# Editing a minibinder against a Mucilaginibacter OmpR family response regulator

The target was a DNA-binding response regulator of the OmpR family, from Mucilaginibacter.

Target sequence: MNKKIFIVEDDADLSEAIQLILKGEGYQTAASLDKNSIKGVILHMPDLVLVDNKLKDGLGSELCVAIKNHPLTSHIPVILISGYANLSAIARECGADDYLNKPFEMSELIETVGNHLKHLV

Starting binder sequence: MILEEIENFRILLKRLLKNAKNEEIRKVVLRIKLMFMTYKSQYDEDSDDKEIKEFLIRFRAHVRRSFASVPKSDDMKEVQKQIDEQLDKIINA

Computed backbone of the complex, before any changes:
């Protein structure tokens, strides 16, 4: 069974690009457009969540906090995506396991995701 | 005008990805599409044309590096030509 990645990104073209890249690496993907995605995370029970911090309806870091505080999902690695200069501080404050600073390369996306999934045993 | 050309470039990338003749072309176009979308997300509707163009000039440098690292079949050269021409159109507008 291939690892499953849940993507929260309200830019449909960016979400599609991320999904195609990760599917090309053998992952399963599912996606959502908004921060109310905790139900989606519980429904899909992914092995990893990618969350864009800038969402039209709020901050993706709020979803990260919700994931880490929910007993069914708190074990799931969360990678925060943002263009903010202080992304490491934001990731630490919300409990994110890693981050990707925009703009990022395809290789950075693949490596960062793989690092958090290769060590899940 | 610059927004129209940006939209034309986005449409070009989608078309090139859908019509890619082989995996090498598909992978290069997908890499460029990801880079384009992450650069595009650094500006918003309040950004002025000069700011947008500045991001696109940096993006163009990444595009040129992406093509420099791949073998140049006739099909790859055509893909590069279309991307370069459309991107230069935006930057020089």
């Amino acid at each position: 069974m291939n690892k499953k990645i849940f993507i929260v990104e309200d830019d449909a073209d960016l979400s599609e690009a991320i999904q195609l890249i990760l599917k090309g690496e053998g992952y399963q993907t599912a996606a959502s457009l908004d921060k109310n995605s905790i139900k989606g995370v519980i429904l899909h029970m992914p092995d990893l969540v990618l969350v864009d911090n800038k969402l039209k309806d709020g901050l993706g870091s709020e979803l990260c906090v919700a994931i880490k505080n929910h007993p069914l999902t708190s074990h799931i690695p969360v990678i925060l995506i943002s263009g903010y200069a202080n992304l490491s501080a934001i990731a630490r404050e919300c409990g994110a396991d890693d981050y990707l600073n925009k703009p990022f390369e395809m290789s950075e996306l693949i490596e960062t995701v793989g690092n958090h999934l290769k060590h899940l045993v | 005008m610059i927004l129209e050309e940006i939209e034309n470039f986005r449409i070009l990338l989608k078309r090139l990805l859908k019509n890619a003749k082989n995996e090498e072309i598909r992978k290069v176009v997908l890499r460029i599409k990801l880079m384009f979308m992450t650069y595009k997300s650094q500006y918003d509707e309040d950004s002025d044309d000069k700011e947008i163009k500045e991001f696109l000039i940096r993006f163009r440098a990444h595009v040129r590096r992406s093509f420099a690292s791949v073998p140049k079949s006739d099909d790859m050269k055509e893909v590069q030509k279309q991307i370069d021409e459309q991107l230069d159109k935006i930057i020089n507008a």

All structures and binding changes here came from a computational model assessing predicted interfaces, rather than from measurements.

## Helix 2 near target I21 and M106

Trial 1 changed the binder's L to I at position 30 and R to T at position 31, both in helix 2. L30 had rested against target A17, L20 and I21, and R31 against target M106. The variant was a much poorer predicted binder than the parent (the best design so far, at this point the starting one), and could not be placed reliably on the target. Both replacements branch close to the backbone, which may have strained the helix or spoiled its fit.

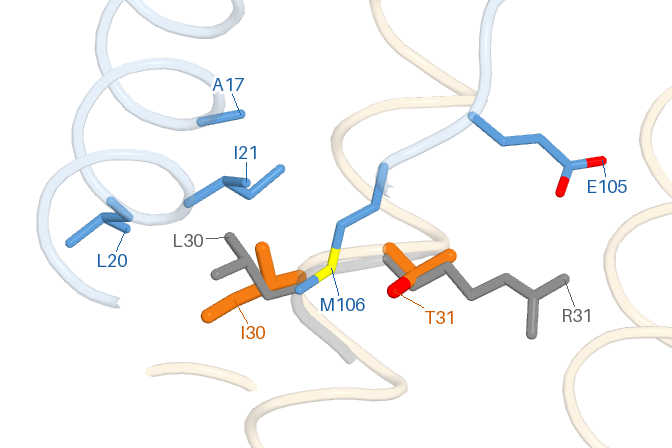
L to I at position 30 and R to T at position 31, with old side chains in gray, new ones in orange, and target A17, L20, I21, E105 and M106 in blue. Only one of the repeated predictions is pictured each time, with dashes for its possible hydrogen bonds; the description keeps to bonds found in a majority of the models.

Trial 2 swapped L to F at position 34, where the leucine had nestled among target I21, F104 and M106. This was predicted to be deleterious. F34 additionally reached target A17, I18 and E105, and binder T38 and S41 picked up contacts, but binder L30 lost target A17 and L20, and binder K33 lost A17. The larger ring probably pushed that stretch of helix away, so touching more residues did not mean fitting better.

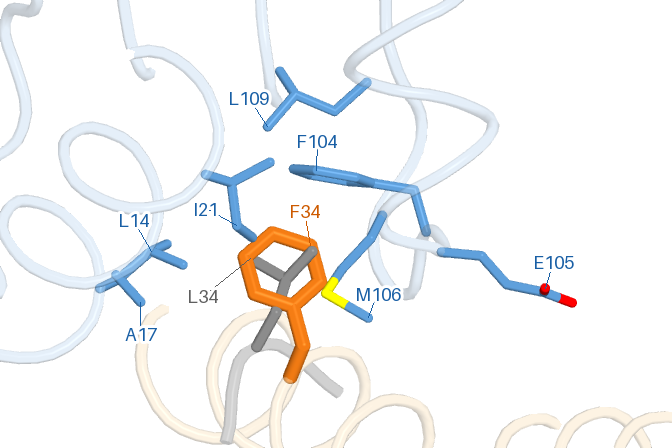
L to F at position 34, among target L14, A17, I21, F104, E105, M106 and L109.

Trial 3 combined K to S at position 27 with R to H at position 31. In helix 2, K27 had only grazed target M106, while R31 lay against it. The result was a predicted loss. S27 still grazed M106, and H31 kept that contact while adding a hydrogen bond to target E105. The contacts did not explain the loss, though shorter side chains may have covered the methionine less well.

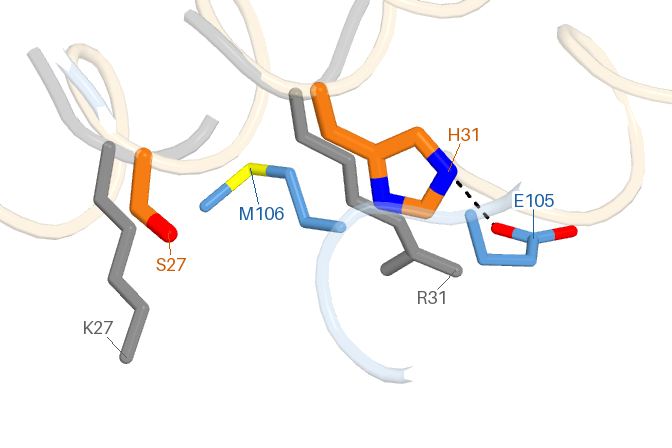
K to S at position 27 and R to H at position 31, beside target E105 and M106.

## Helices 1 and 3

Trial 4 tested K to W at position 14, a helix 1 residue that had brushed target D13. The edit was predicted to be neutral and was not kept. W14 merely brushed target E16 instead, suggesting that the position was too peripheral for a large ring to be buried.

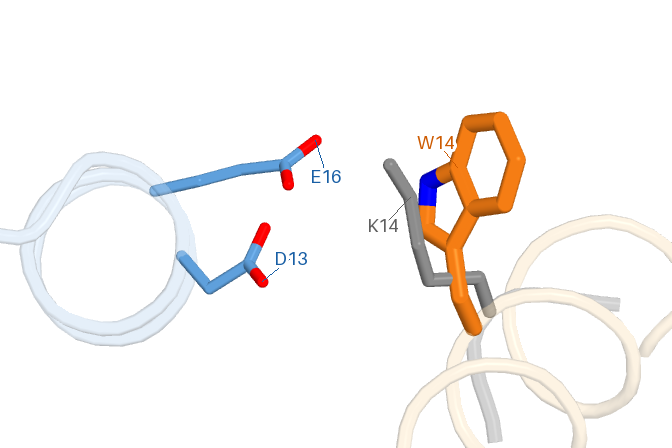
K to W at position 14, near target D13 and E16.

Trial 5 made S to R at position 69 in helix 3, where the serine had no lasting contact with the target. Predicted binding was essentially unchanged, and the parent stayed. R69 found no steady partner either, which likely explained the indifference, although binder M35 gained a contact with target P103.

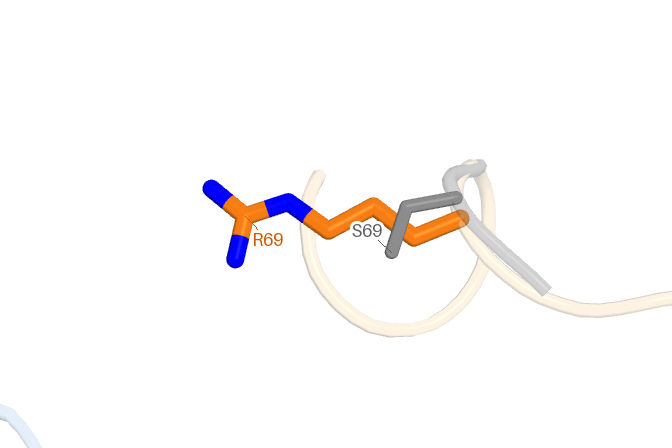
S to R at position 69, with no target residue near enough to be drawn.

## Helix 2 along the target's K102 to E105 loop

Trial 6 paired K to Y at position 40 with Q to W at position 42. K40 had made glancing contact with target D11, and Q42 had leaned on target P103. This design was a poorer predicted binder. Y40 made no steady contact, while W42 touched target G83 as well as P103. Binder R10 gained a salt bridge to target D11, but binder H62 lost its hydrogen bond to target E105. The bulky rings may have shifted the binder enough to break that bond.

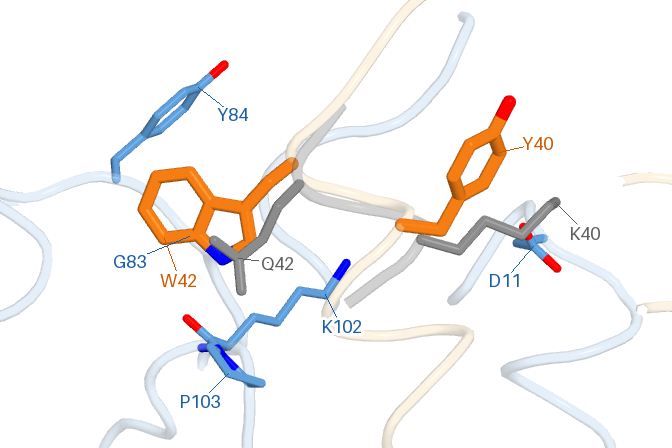
K to Y at position 40 and Q to W at position 42, with target D11, G83, Y84, K102 and P103.

Trial 7 brought R to H at position 31 together with L to Q at position 34. The old residues had both touched target M106, and L34 had also met I21 and F104. A large predicted loss followed, with no dependable binding arrangement. H31 had been compatible with a defined complex in trial 3, so suspicion fell mainly on Q34, which would have put a polar amide into a hydrophobic patch.

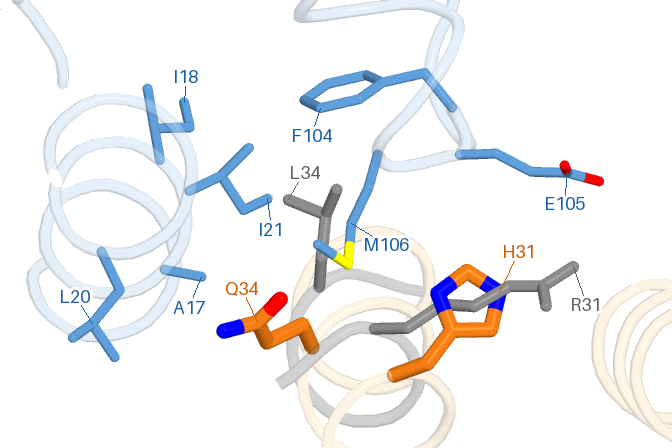
R to H at position 31 and L to Q at position 34, with target A17, I18, L20, I21, F104, E105 and M106.

Trial 8 changed T to I at position 38 and Y to L at position 43. T38 had sat against target K102, P103 and F104, whereas Y43, in the loop after helix 2, had no steady partner on the target. The pair was predicted to be beneficial and was carried into a new parent. I38 kept the same neighbors, and L43 stayed out of contact. Binder M35 gained target P103, while binder L30 lost target A17. Trading a hydroxyl for hydrocarbon beside the proline and phenylalanine was a plausible explanation, but an indirect effect of L43 could not be excluded.

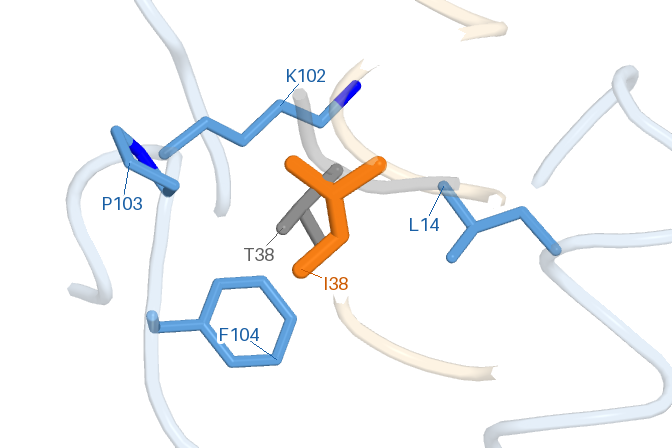
T to I at position 38, against target L14, K102, P103 and F104.

Trial 9 replaced H with M at position 62 in helix 3, where the histidine had hydrogen-bonded to target E105. This single edit gave a far poorer predicted binder, whose position on the target was uncertain. Methionine cannot donate a side-chain hydrogen bond to a carboxylate, so the histidine had probably served as a polar anchor.

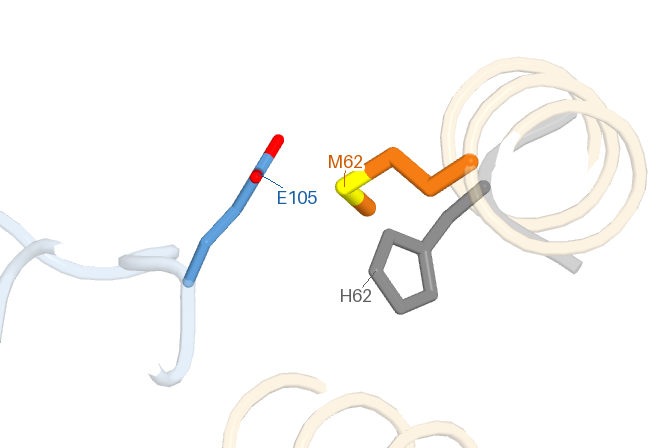
H to M at position 62, next to target E105.

Trial 10 made K to R at position 27 and I to L at position 38. K27 had only skimmed target M106, and I38 had contacted target K102, P103 and F104. The outcome was a predicted gain, and both edits joined the parent. R27 settled against M106 and formed a salt bridge with target E25. L38 retained the loop contacts and reached target L14, while binder S41 gained a hydrogen bond to target K102. Arginine's reach and leucine's branching farther from the backbone could each have helped.

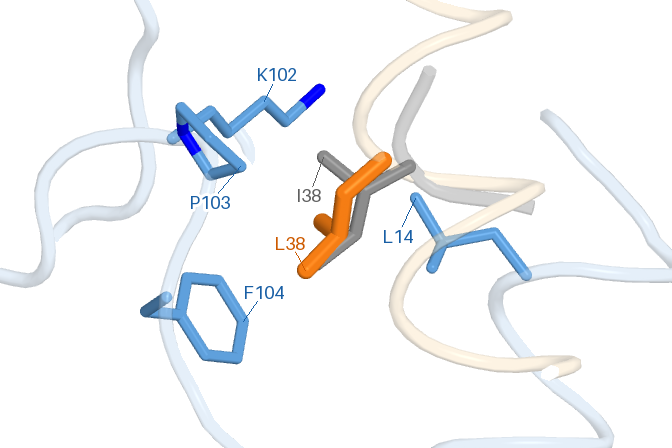
I to L at position 38, with target L14, K102, P103 and F104.

## Around binder S41 and target K102

Trial 11 combined Y to D at position 39 with S to V at position 41. Y39 had lain against target P103, and S41 had hydrogen-bonded to target K102. The edits were predicted to be strongly deleterious, and no convincing complex emerged. Aspartate offered the proline a charge in place of an aromatic surface, and valine lacked the serine's hydroxyl. Either could have been responsible.

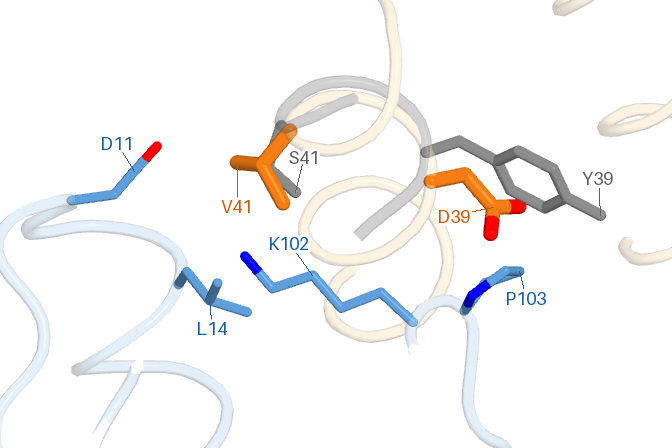
Y to D at position 39 and S to V at position 41, overlaid on the parent's pose with target D11, L14, K102 and P103.

Trial 12 tried L to W at position 17 and S to I at position 41. L17, in helix 1, had just reached target L20, while S41 held its bond to target K102. The predicted loss was large, and the binder had no trustworthy placement. Isoleucine removed the hydroxyl and added bulk, though tryptophan might also have crowded the binder's own helices.

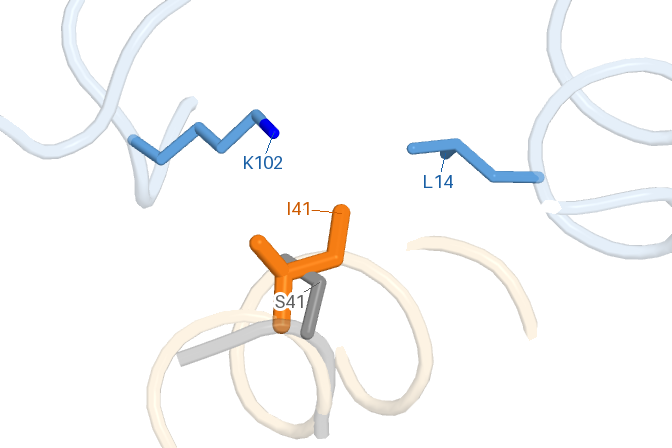
S to I at position 41, near target L14 and K102.

Trial 13 put R to K at position 10 alongside S to I at position 41. R10, in helix 1, had lain against target D13 and formed a salt bridge with it, and S41 had bonded to target K102. This too was a much poorer predicted binder with no reliable pose. Lysine preserved the charge, if not arginine's geometry. Every variant with a branched hydrophobic residue at 41 had fared badly, which pointed to a need for something small and polar there, although none carried that edit alone.

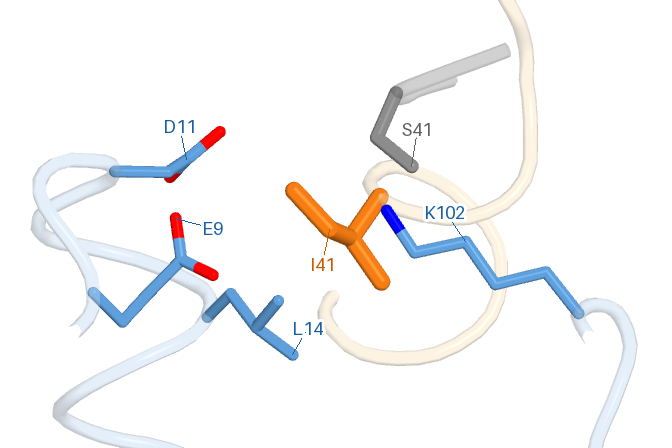
S to I at position 41, with target E9, D11, L14 and K102.

## Contacts spread along helix 2

Trial 14 changed R to M at position 27 and Q to H at position 42. R27 had paired with target E25 and touched M106, while Q42 in this parent rested on target K102. The combination was predicted to be deleterious. M27 kept M106 but gave up the salt bridge. H42 contacted target G83 and K102 and hydrogen-bonded to the K102 backbone. The lost charge pair may have outweighed that new bond, or the ring may have fitted poorly.

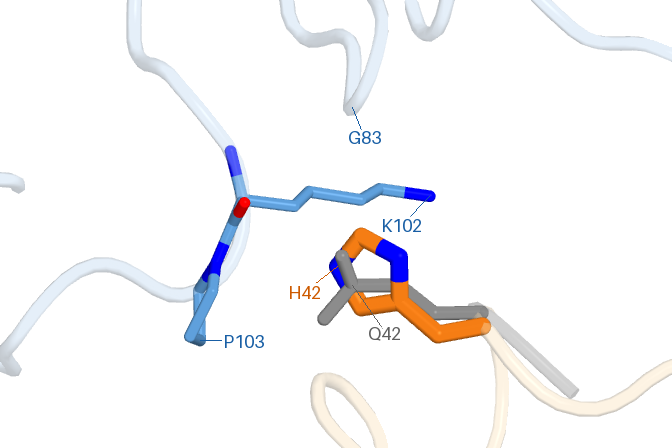
Q to H at position 42, beside target G83, K102 and P103.

Trial 15 joined L to V at position 30 with Y to D at position 39. L30 had covered the target helix around L20 and I21, and Y39 had covered target P103. A large predicted loss resulted, leaving the binder's placement unresolved. Both edits shrank a side chain that met a nonpolar surface. Each position had also been altered in an earlier large predicted loss, but never alone, so their shares remained unclear.

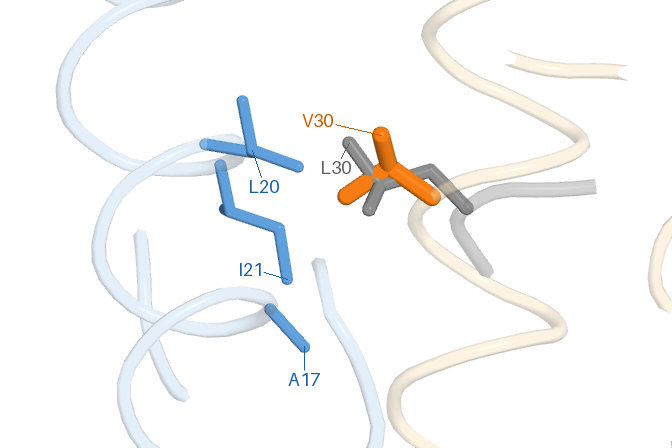
L to V at position 30, facing target A17, L20 and I21.

Trial 16 made one edit, Q to M at position 42, where the glutamine had rested on target K102. The variant was a better predicted binder and became the parent. M42 lay against both K102 and P103. A flexible, nonpolar chain likely suited the proline ring and the hydrocarbon stem of the lysine better than an amide did.

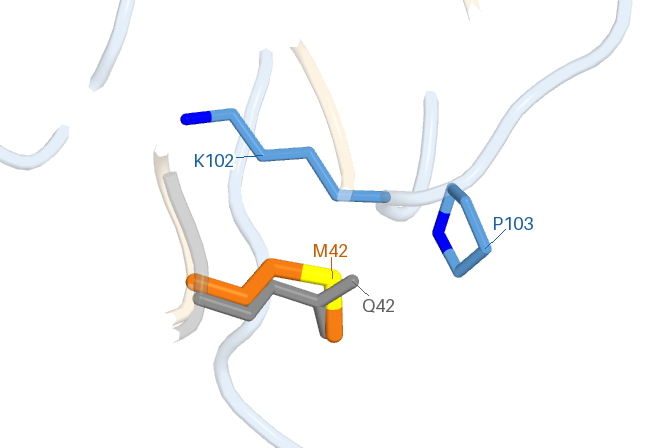
Q to M at position 42, against target K102 and P103.

Trial 17 combined L to I at position 38 with S to L at position 66. L38 had touched target L14, K102, P103 and F104, while S66 in helix 3 had no steady target contact. This was a predicted loss, so the parent stood. I38 no longer reached L14, and L66 made no lasting contact. That mirrored trial 10 and suggested that leucine fitted position 38 better, though L66 may have contributed.

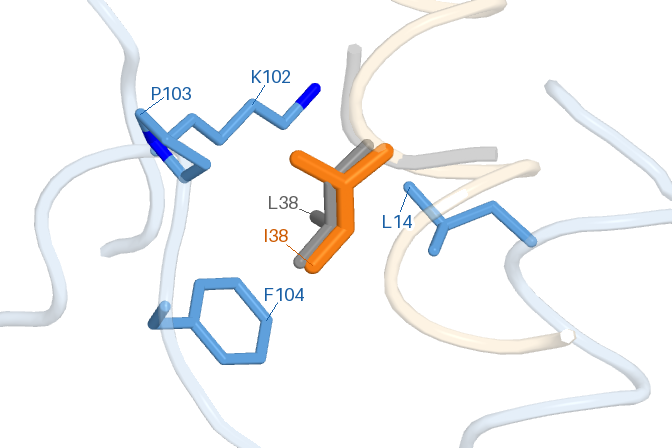
L to I at position 38, with target L14, K102, P103 and F104.

## The resulting interface

The best design came from trial 16 and was a far better predicted binder than the start, with a confidently modelled interface. It carried K to R at position 27, T to L at position 38, Q to M at position 42 and Y to L at position 43. In its model, binder D44 formed a salt bridge with target K54, and R27 still touched target M106, although its bridge to E25 was no longer seen.

Final binder sequence: MILEEIENFRILLKRLLKNAKNEEIRRVVLRIKLMFMLYKSMLDEDSDDKEIKEFLIRFRAHVRRSFASVPKSDDMKEVQKQIDEQLDKIINA

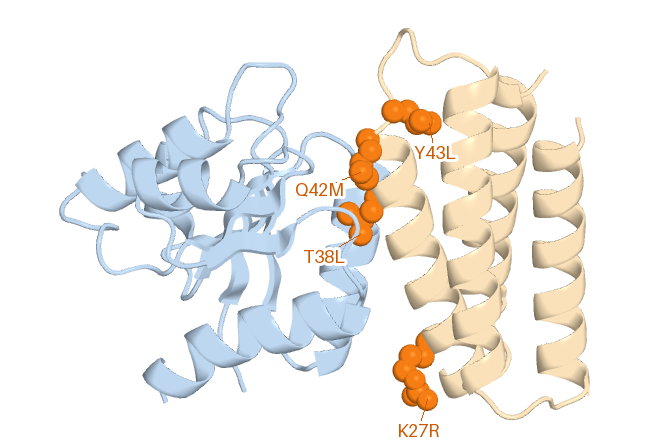
The whole final complex, with the target in pale blue, the binder in pale orange and side chains that differ from the start as orange spheres.

The predictions favored a well-fitted, largely aliphatic face on binder helix 2. That meant L30 against target L20 and I21, L34 among I21, F104 and M106, L38 between L14 and the K102 to F104 loop, and M42 over K102 and P103. Binder Y39 also covered P103, and the long arginines at 27 and 31 flanked M106.

Around that face, the predictions favored keeping polar partners: most clearly binder H62 for target E105, probably S41 for K102, and more tentatively R10 for D13. They disfavored an aromatic ring at 34 and methionine at 62. On the evidence of paired edits only, they also argued against glutamine at 34, valine or isoleucine at 30 and 41, aspartate at 39, and rings at 42. Larger side chains at the outlying positions 14 and 69 brought no predicted benefit.